# Side-chain edits to a minibinder against a SPOR domain-containing protein

The target was a SPOR domain-containing protein from Gammaproteobacteria.

Target sequence: MNRANETEVRWLSFRLRNGQSIGPEKLRAAWEQAAETRRCAVRREVLPGGLAVYSLYGPGFLISPQKAEESIRAFLIKEGYLFTMTHVVGKERSPT

Starting binder: HSEAERIARARIAAFAEPAYKALAKVLEESPDPELREAAARLQRRIWQLQKFNRLSPGDLAEIDRITLLIRRGASSELLLRLIRAFIERNQ

Structure prediction before any mutation:
Amino acid sequence: MNRANETEVRWLSFRLRNGQSIGPEKLRAAWEQAAETRRCAVRREVLPGGLAVYSLYGPGFLISPQKAEESIRAFLIKEGYLFTMTHVVGKERSPT
Amino acid sequence: HSEAERIARARIAAFAEPAYKALAKVLEESPDPELREAAARLQRRIWQLQKFNRLSPGDLAEIDRITLLIRRGASSELLLRLIRAFIERNQ
């Protein structure tokens, strides 16, 4: 029975301006609140050239992915981050 | 970004949100596991298309049609057929 977290969905990704970073626990908490679920994971990946990309993972369905993005944008703005949202890649394995 | 781009994005968002709500209702209420899975897949596909700015006027019309049919209590068989056709057409 293949059910647990075999294929959590990457819902959003973003980059921060050079010199900014977010702690993973703080970001996960904000994402959990935005996505209205505790089934969340976050990942920071460093791309060639040193660019850091943050990815927000959730279950295969959200109550509203649009409102979740709006909430994350509001969080980043309120906390003073300069960010660029990047494209969403559909279903992808969670880093767990 | 220009005012016209901002207005276009807001229009798409306003169009998509009723669909997300209707699909969430399917996920919450339908006894049919195939329909629930199809609704989740459709939500992810609409979101992907929205993020890549790939929702055509025809896509929006079909999304609205599916949304209306969900609200009217259309059968699982009809909804499954329409949802699966949309997903396959937009791969």

All structures and outcomes described here were computed, and remain plausible predictions that no measurement has checked.

## Helix 2 opposite the target's W11

The first step was Q48W, at a helix 2 glutamine with no consistent contact on the target. Introducing it lowered the predicted affinity, so the starting binder remained the current lead. The tryptophan lay against the target's R10, W11 and E92, and binder F52 reached target V89, but binder E17 lost its hydrogen bond to target Q66. Accommodating the large ring may have shifted the binder at the expense of helix 1.

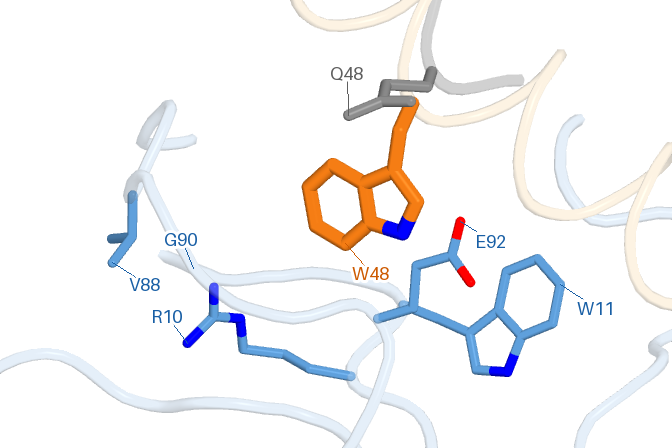
Q48W near target R10, W11, V88, G90 and E92, with the old side chain gray, the new one orange and target residues blue. Throughout, dashed lines are the polar contacts of just the one model drawn; the discussion ignores those that don't recur across predictions.

R44G removed a helix 2 arginine that rested on the target's V9, W11 and G60 and hydrogen-bonded to the G60 backbone. The result was a far looser predicted binder than the current lead. It could not be placed reliably on the target. Glycine offers neither arginine's long packing surface nor its side-chain donors, and it probably weakened the helix too.

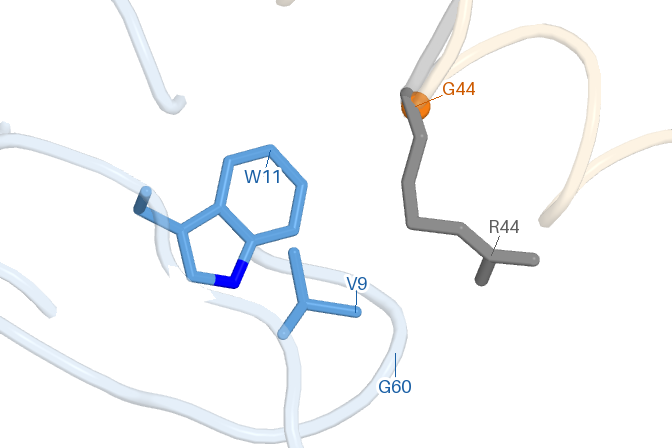
R44G laid onto the earlier design's pose, with target V9, W11 and G60.

## The edges near the target's F61 and H87

In helix 1, L23G replaced a leucine that only grazed the target's F61. This edit at the margin of the binding region strongly disfavored binding in the model, and no dependable complex emerged. So slight a contact hardly explained the loss; more likely, the leucine helped keep the binder's own helices in position.

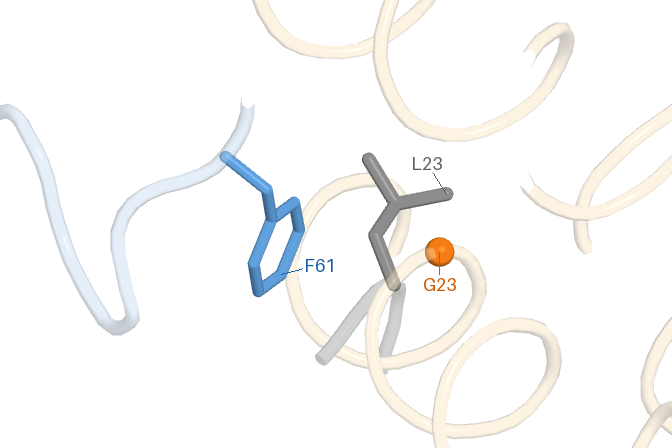
L23G beside target F61.

F52Q exchanged a helix 2 phenylalanine, which lay against the target's H87, for glutamine. With it in place, the target was predicted to be engaged better, and this variant became the current lead. Q52 hardly reached H87, but binder L23 now settled against target F61, and binder Q43 against target W11. Removing the ring may have let the rest of the interface seat more closely.

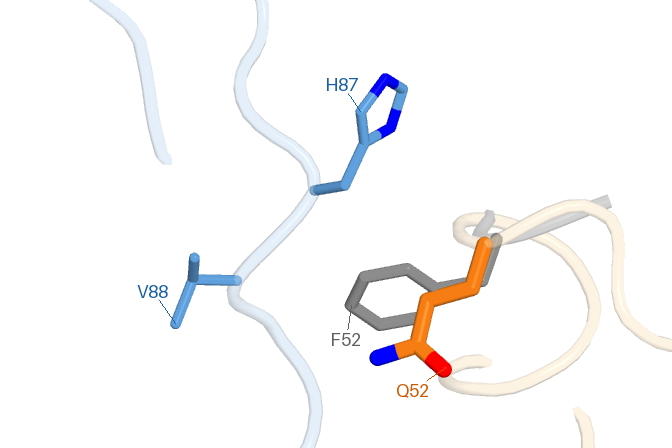
F52Q with target H87 and V88.

Q52I then put a branched hydrophobic residue in place of that glutamine and its faint contact with target H87. Applied to the current lead, it was predicted to be neutral, and Q52 stayed. Isoleucine restored packing with H87, and binder E17 came against target Q66 and K67, while binder Q43 lost target W11. Since polar and aliphatic residues served equally, phenylalanine's drawback was probably its size or shape.

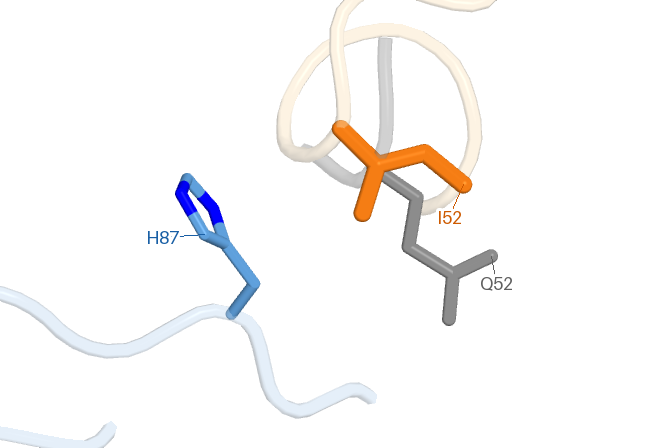
Q52I next to target H87.

## The central face and the target's F61 loop

W47K changed the helix 2 tryptophan that hydrogen-bonded to the backbone of target W11 and fitted among target W11, P65, Q66, E69 and V89. Introducing lysine sharply lowered the predicted affinity and left the binding mode uncertain. An indole combines a broad, rigid surface with a precisely aimed donor, a pairing that a flexible, charged chain presumably could not imitate.

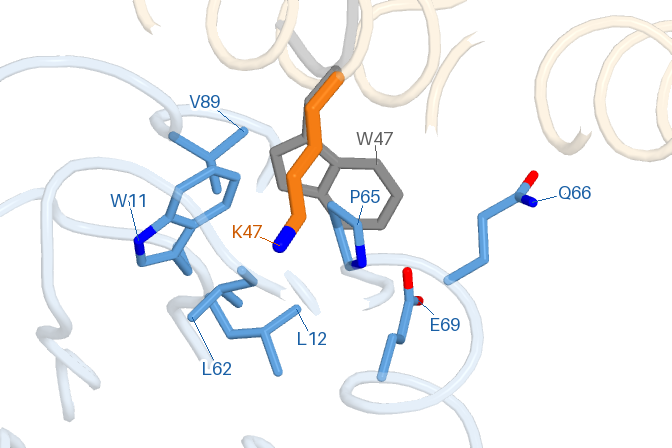
W47K superposed on the earlier design's pose, among target W11, L12, L62, P65, Q66, E69 and V89.

The next step was L23R, at the leucine that by now packed against target F61. This variant was computed to bind far more loosely than the current lead, with no trustworthy placement. Both glycine and a long, charged residue had fared badly here, suggesting a need for hydrophobic bulk, perhaps as much for the binder's fold as for F61.

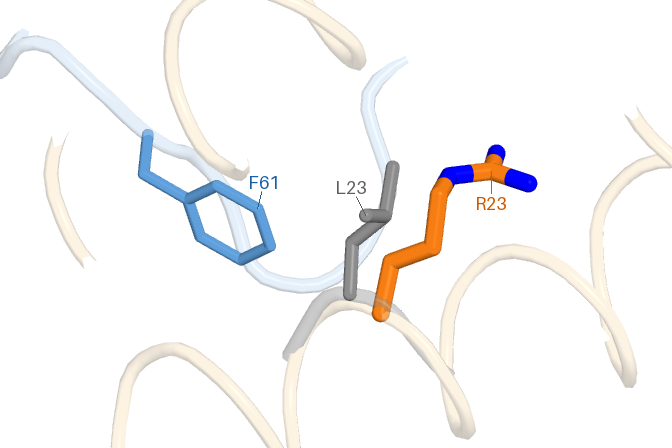
L23R laid onto the earlier design's pose, near target F61.

Q43K/K51V altered both sides of the binder's W47. Q43 had nestled against target W11, F61 and P65 and hydrogen-bonded to the L62 backbone. K51 had formed a salt bridge with target E69, touched V89 and made a backbone hydrogen bond with H87, though it sat near the like-charged R73. Together, these edits within the binding region strongly disfavored predicted binding, and the complex was poorly defined. Losing either set of polar interactions could have been responsible.

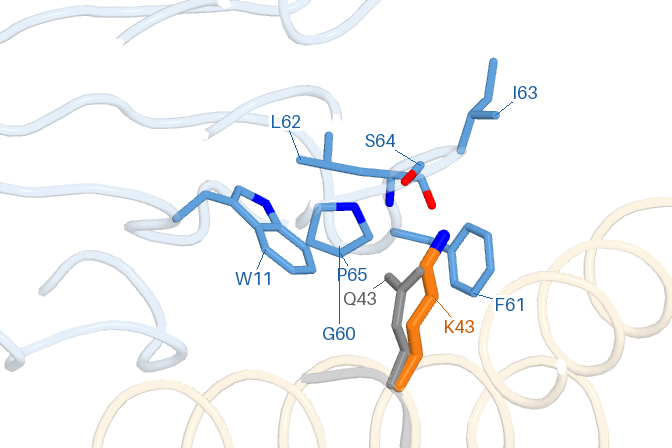
Q43K on the earlier design's pose, with target W11, G60, F61, L62, I63, S64 and P65.

## Around the target's Q66, G60 and E69

A16L/L68T combined an edit in helix 1, where alanine just brushed target Q66, with one in helix 3, where leucine had no lasting target contact. With both in place, the target was engaged far better in the model, and the pair joined F52Q in the current lead. The contacts did not explain this. L16 still only brushed Q66, T68 made no steady contact, and both binder L23's packing with target F61 and a salt bridge from binder R44 to target E92 were lost. The helical bundle may have adjusted internally, but neither edit could be credited alone.

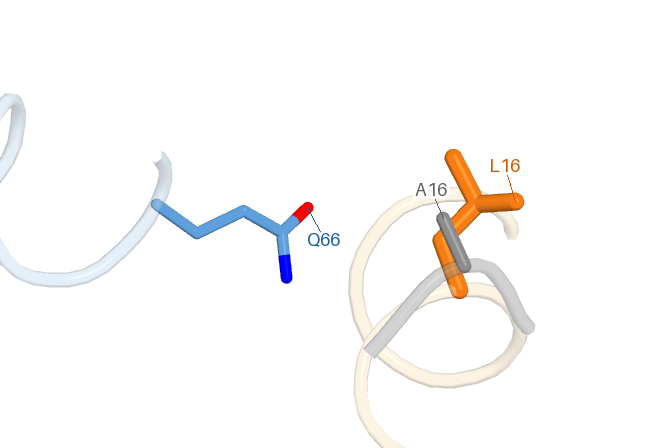
A16L beside target Q66.

R44Y returned to the arginine that covered target V9, W11 and G60 and bonded to the G60 backbone. Applied to the current lead, it was predicted to be highly detrimental, and no reliable bound arrangement was found. A large aromatic did not replace arginine any more than glycine had, so the site probably depended on arginine's reach and hydrogen-bonding geometry.

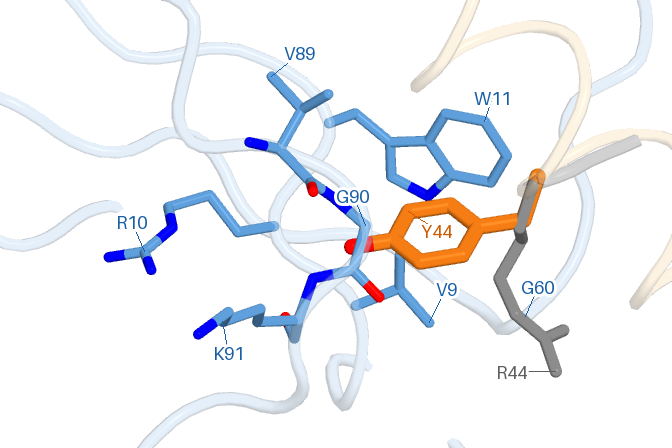
R44Y overlaid on the earlier design's pose, with target V9, R10, W11, G60, V89, G90 and K91.

Q50S/K51Y replaced neighbors in helix 2: Q50 hydrogen-bonded to target Q66, while K51 paired with target E69 and leaned on V89. Introducing them greatly lowered the computed affinity. S50 made no stable contact, and Y51 merely skimmed target T86. Binder A13, E17 and Y20 all lost their hold on Q66, although binder L23 regained target F61 and binder R44 regained its salt bridge to target E92. Serine was probably too short, and tyrosine lacked the charge, but their effects could not be separated.

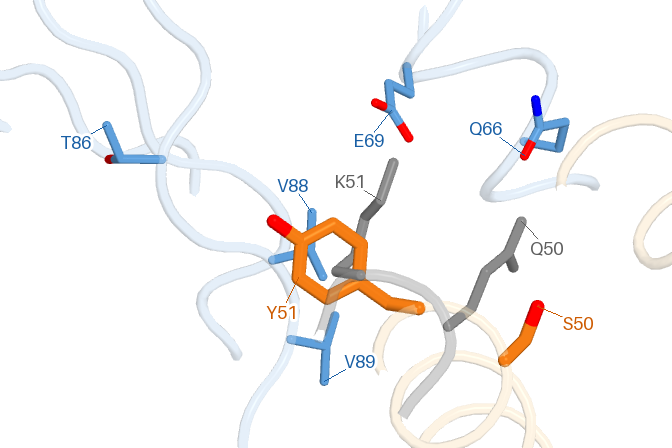
Q50S/K51Y with target Q66, E69, T86, V88 and V89.

Next came L23F/R44K, at the leucine lightly touching target F61 and the arginine spanning target V9, W11 and G60. The resulting binder was predicted to be far looser than the current lead. F23 still made only glancing contact with F61. K44 kept V9 alone, without the backbone hydrogen bond, and binder W47 and K51 both came off target V89. Positive charge alone seemed insufficient at position 44, though the phenylalanine may have contributed to the loss.

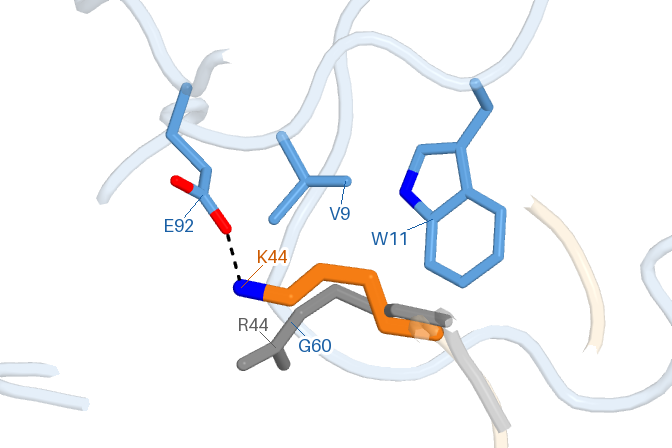
R44K with target V9, W11, G60 and E92.

## Packing around the target's F61 and P65

L27M/Q43L changed residues that met target F61 from different helices. L27 touched it from helix 1, while Q43 also contacted target W11 and P65 and bonded to the L62 backbone. These edits within the binding region heavily disfavored binding in the model, leaving no credible docking. Leucine cannot make the glutamine's side-chain hydrogen bond, a plausible cause, although methionine was never examined alone.

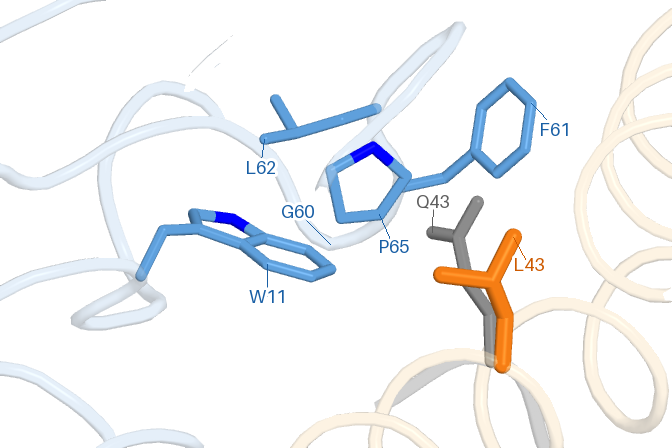
Q43L placed on the earlier design's pose, with target W11, G60, F61, L62 and P65.

Q43Y/W47S replaced the glutamine bonded to the backbone of target L62 and the tryptophan bonded to that of target W11, both of which also lay against W11 and P65. With these in place, predicted engagement was far worse than for the current lead, and the binder's position was unresolved. An aromatic ring one turn away apparently could not compensate for the missing indole, and may have done harm itself.

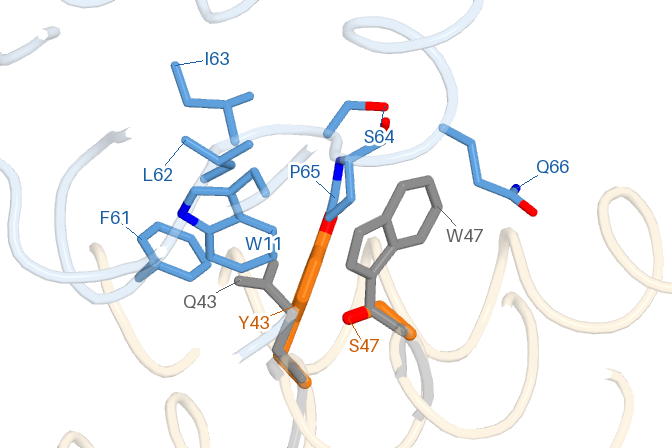
Q43Y/W47S laid onto the earlier design's pose, with target W11, F61, L62, I63, S64, P65 and Q66.

Y20K removed the helix 1 tyrosine that covered target P65 and Q66. Applied to this binder, the edit was predicted to be severely detrimental, and it gave no convincing complex. Aromatic rings sit well against proline, and lysine probably offered a poor substitute for that flat face.

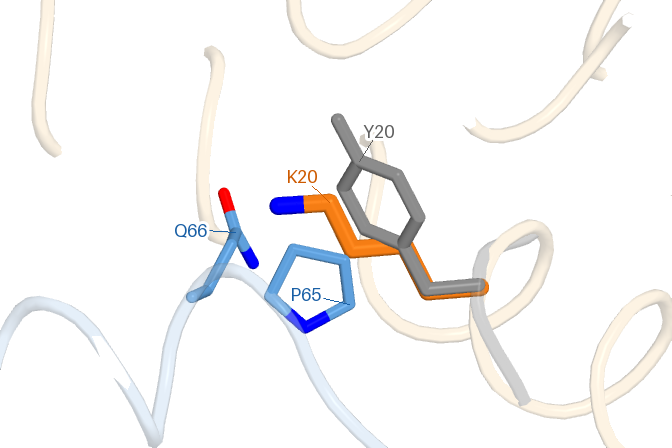
Y20K superposed on the earlier design's pose, beside target P65 and Q66.

## From the interface helices to helix 4

In A13K/Q48N, the helix 1 alanine had a backbone hydrogen bond to target Q66, and the helix 2 glutamine scarcely met target V89. Introducing the pair lowered the predicted affinity. K13 kept the hydrogen bond, packed against Q66 and formed a salt bridge with target E70, while N48 rested on V89. Binder E17 also bonded to target S64, and binder R44 touched target E92. However, binder A24 moved from target F61 to I63, and binder Q43 lost target W11. The peripheral gains may have come at the cost of the central fit.

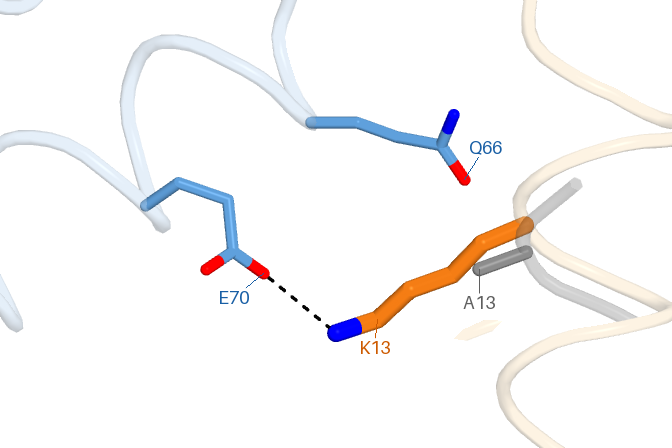
A13K with target Q66 and E70.

Q43Y was then made alone, at the glutamine lodged among target W11, F61 and P65 and bonded to the L62 backbone. The variant was a far looser predicted binder than the current lead and had no well-defined placement. Tyrosine was therefore damaging even with binder W47 intact. A need for glutamine's size and neutral amide would also fit the paired edits that put lysine or leucine here.

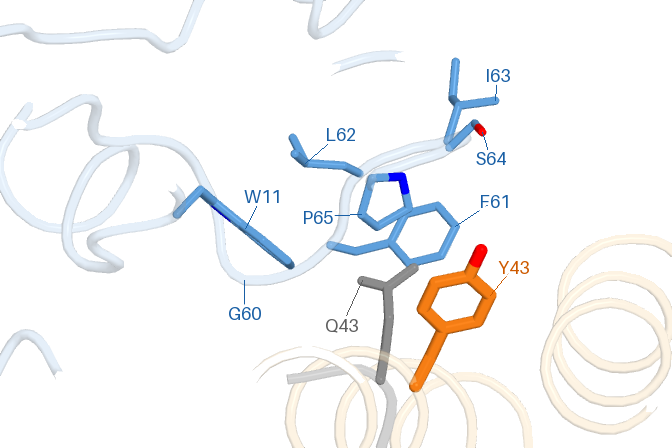
Q43Y with target W11, G60, F61, L62, I63, S64 and P65.

A85R changed a helix 4 alanine that had no persistent contact with the target. This edit outside the binding region had a neutral influence on predicted binding and was not carried forward. The arginine found no steady partner on the target either, which probably explained the indifference.

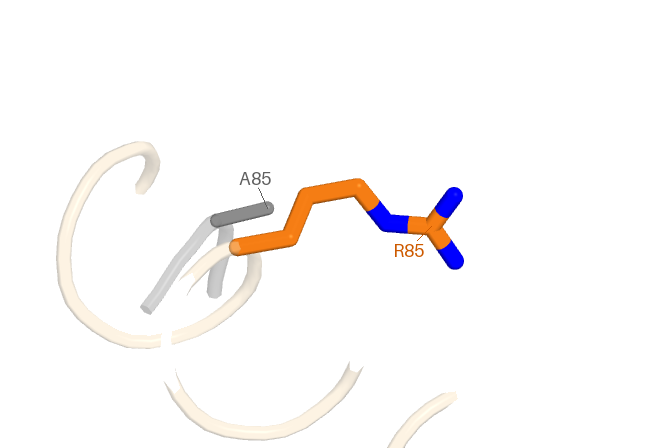
A85R, with no target residue close enough to be drawn.

## The interface as a whole

The best design overall carried A16L/F52Q/L68T. It was predicted to bind far better than the starting binder, and its interface was modelled with confidence.

Its sequence: HSEAERIARARIAAFLEPAYKALAKVLEESPDPELREAAARLQRRIWQLQKQNRLSPGDLAEIDRITTLIRRGASSELLLRLIRAFIERNQ

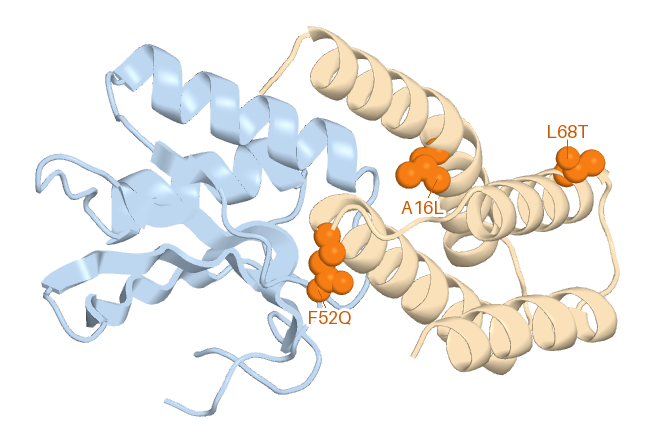
The whole final complex, with the target pale blue, the binder pale orange and side chains that differ from the start as orange spheres.

The predictions favored a binder whose helix 2 combined packing with hydrogen bonds to the target's backbone: glutamine at 43 for target L62, arginine at 44 for target G60 and tryptophan at 47 for target W11. They also favored keeping binder Q50 and K51, examined only in paired edits, as long polar and positive partners for target Q66 and E69. On helix 1, the preferred design had an aromatic Y20 over target P65, nonpolar A24 and L27 against target F61, and hydrogen bonds from A13 and E17 to target Q66, with leucine retained at 23.

At the binder's edge, glutamine or isoleucine suited position 52 better than phenylalanine, and L16 with T68 was favored as a pair. The predictions argued against glycine at 23 or 44, charged residues at 20, 23 or 47, new aromatic bulk at 43, 44 or 48, and extra peripheral contacts that disturbed the existing fit.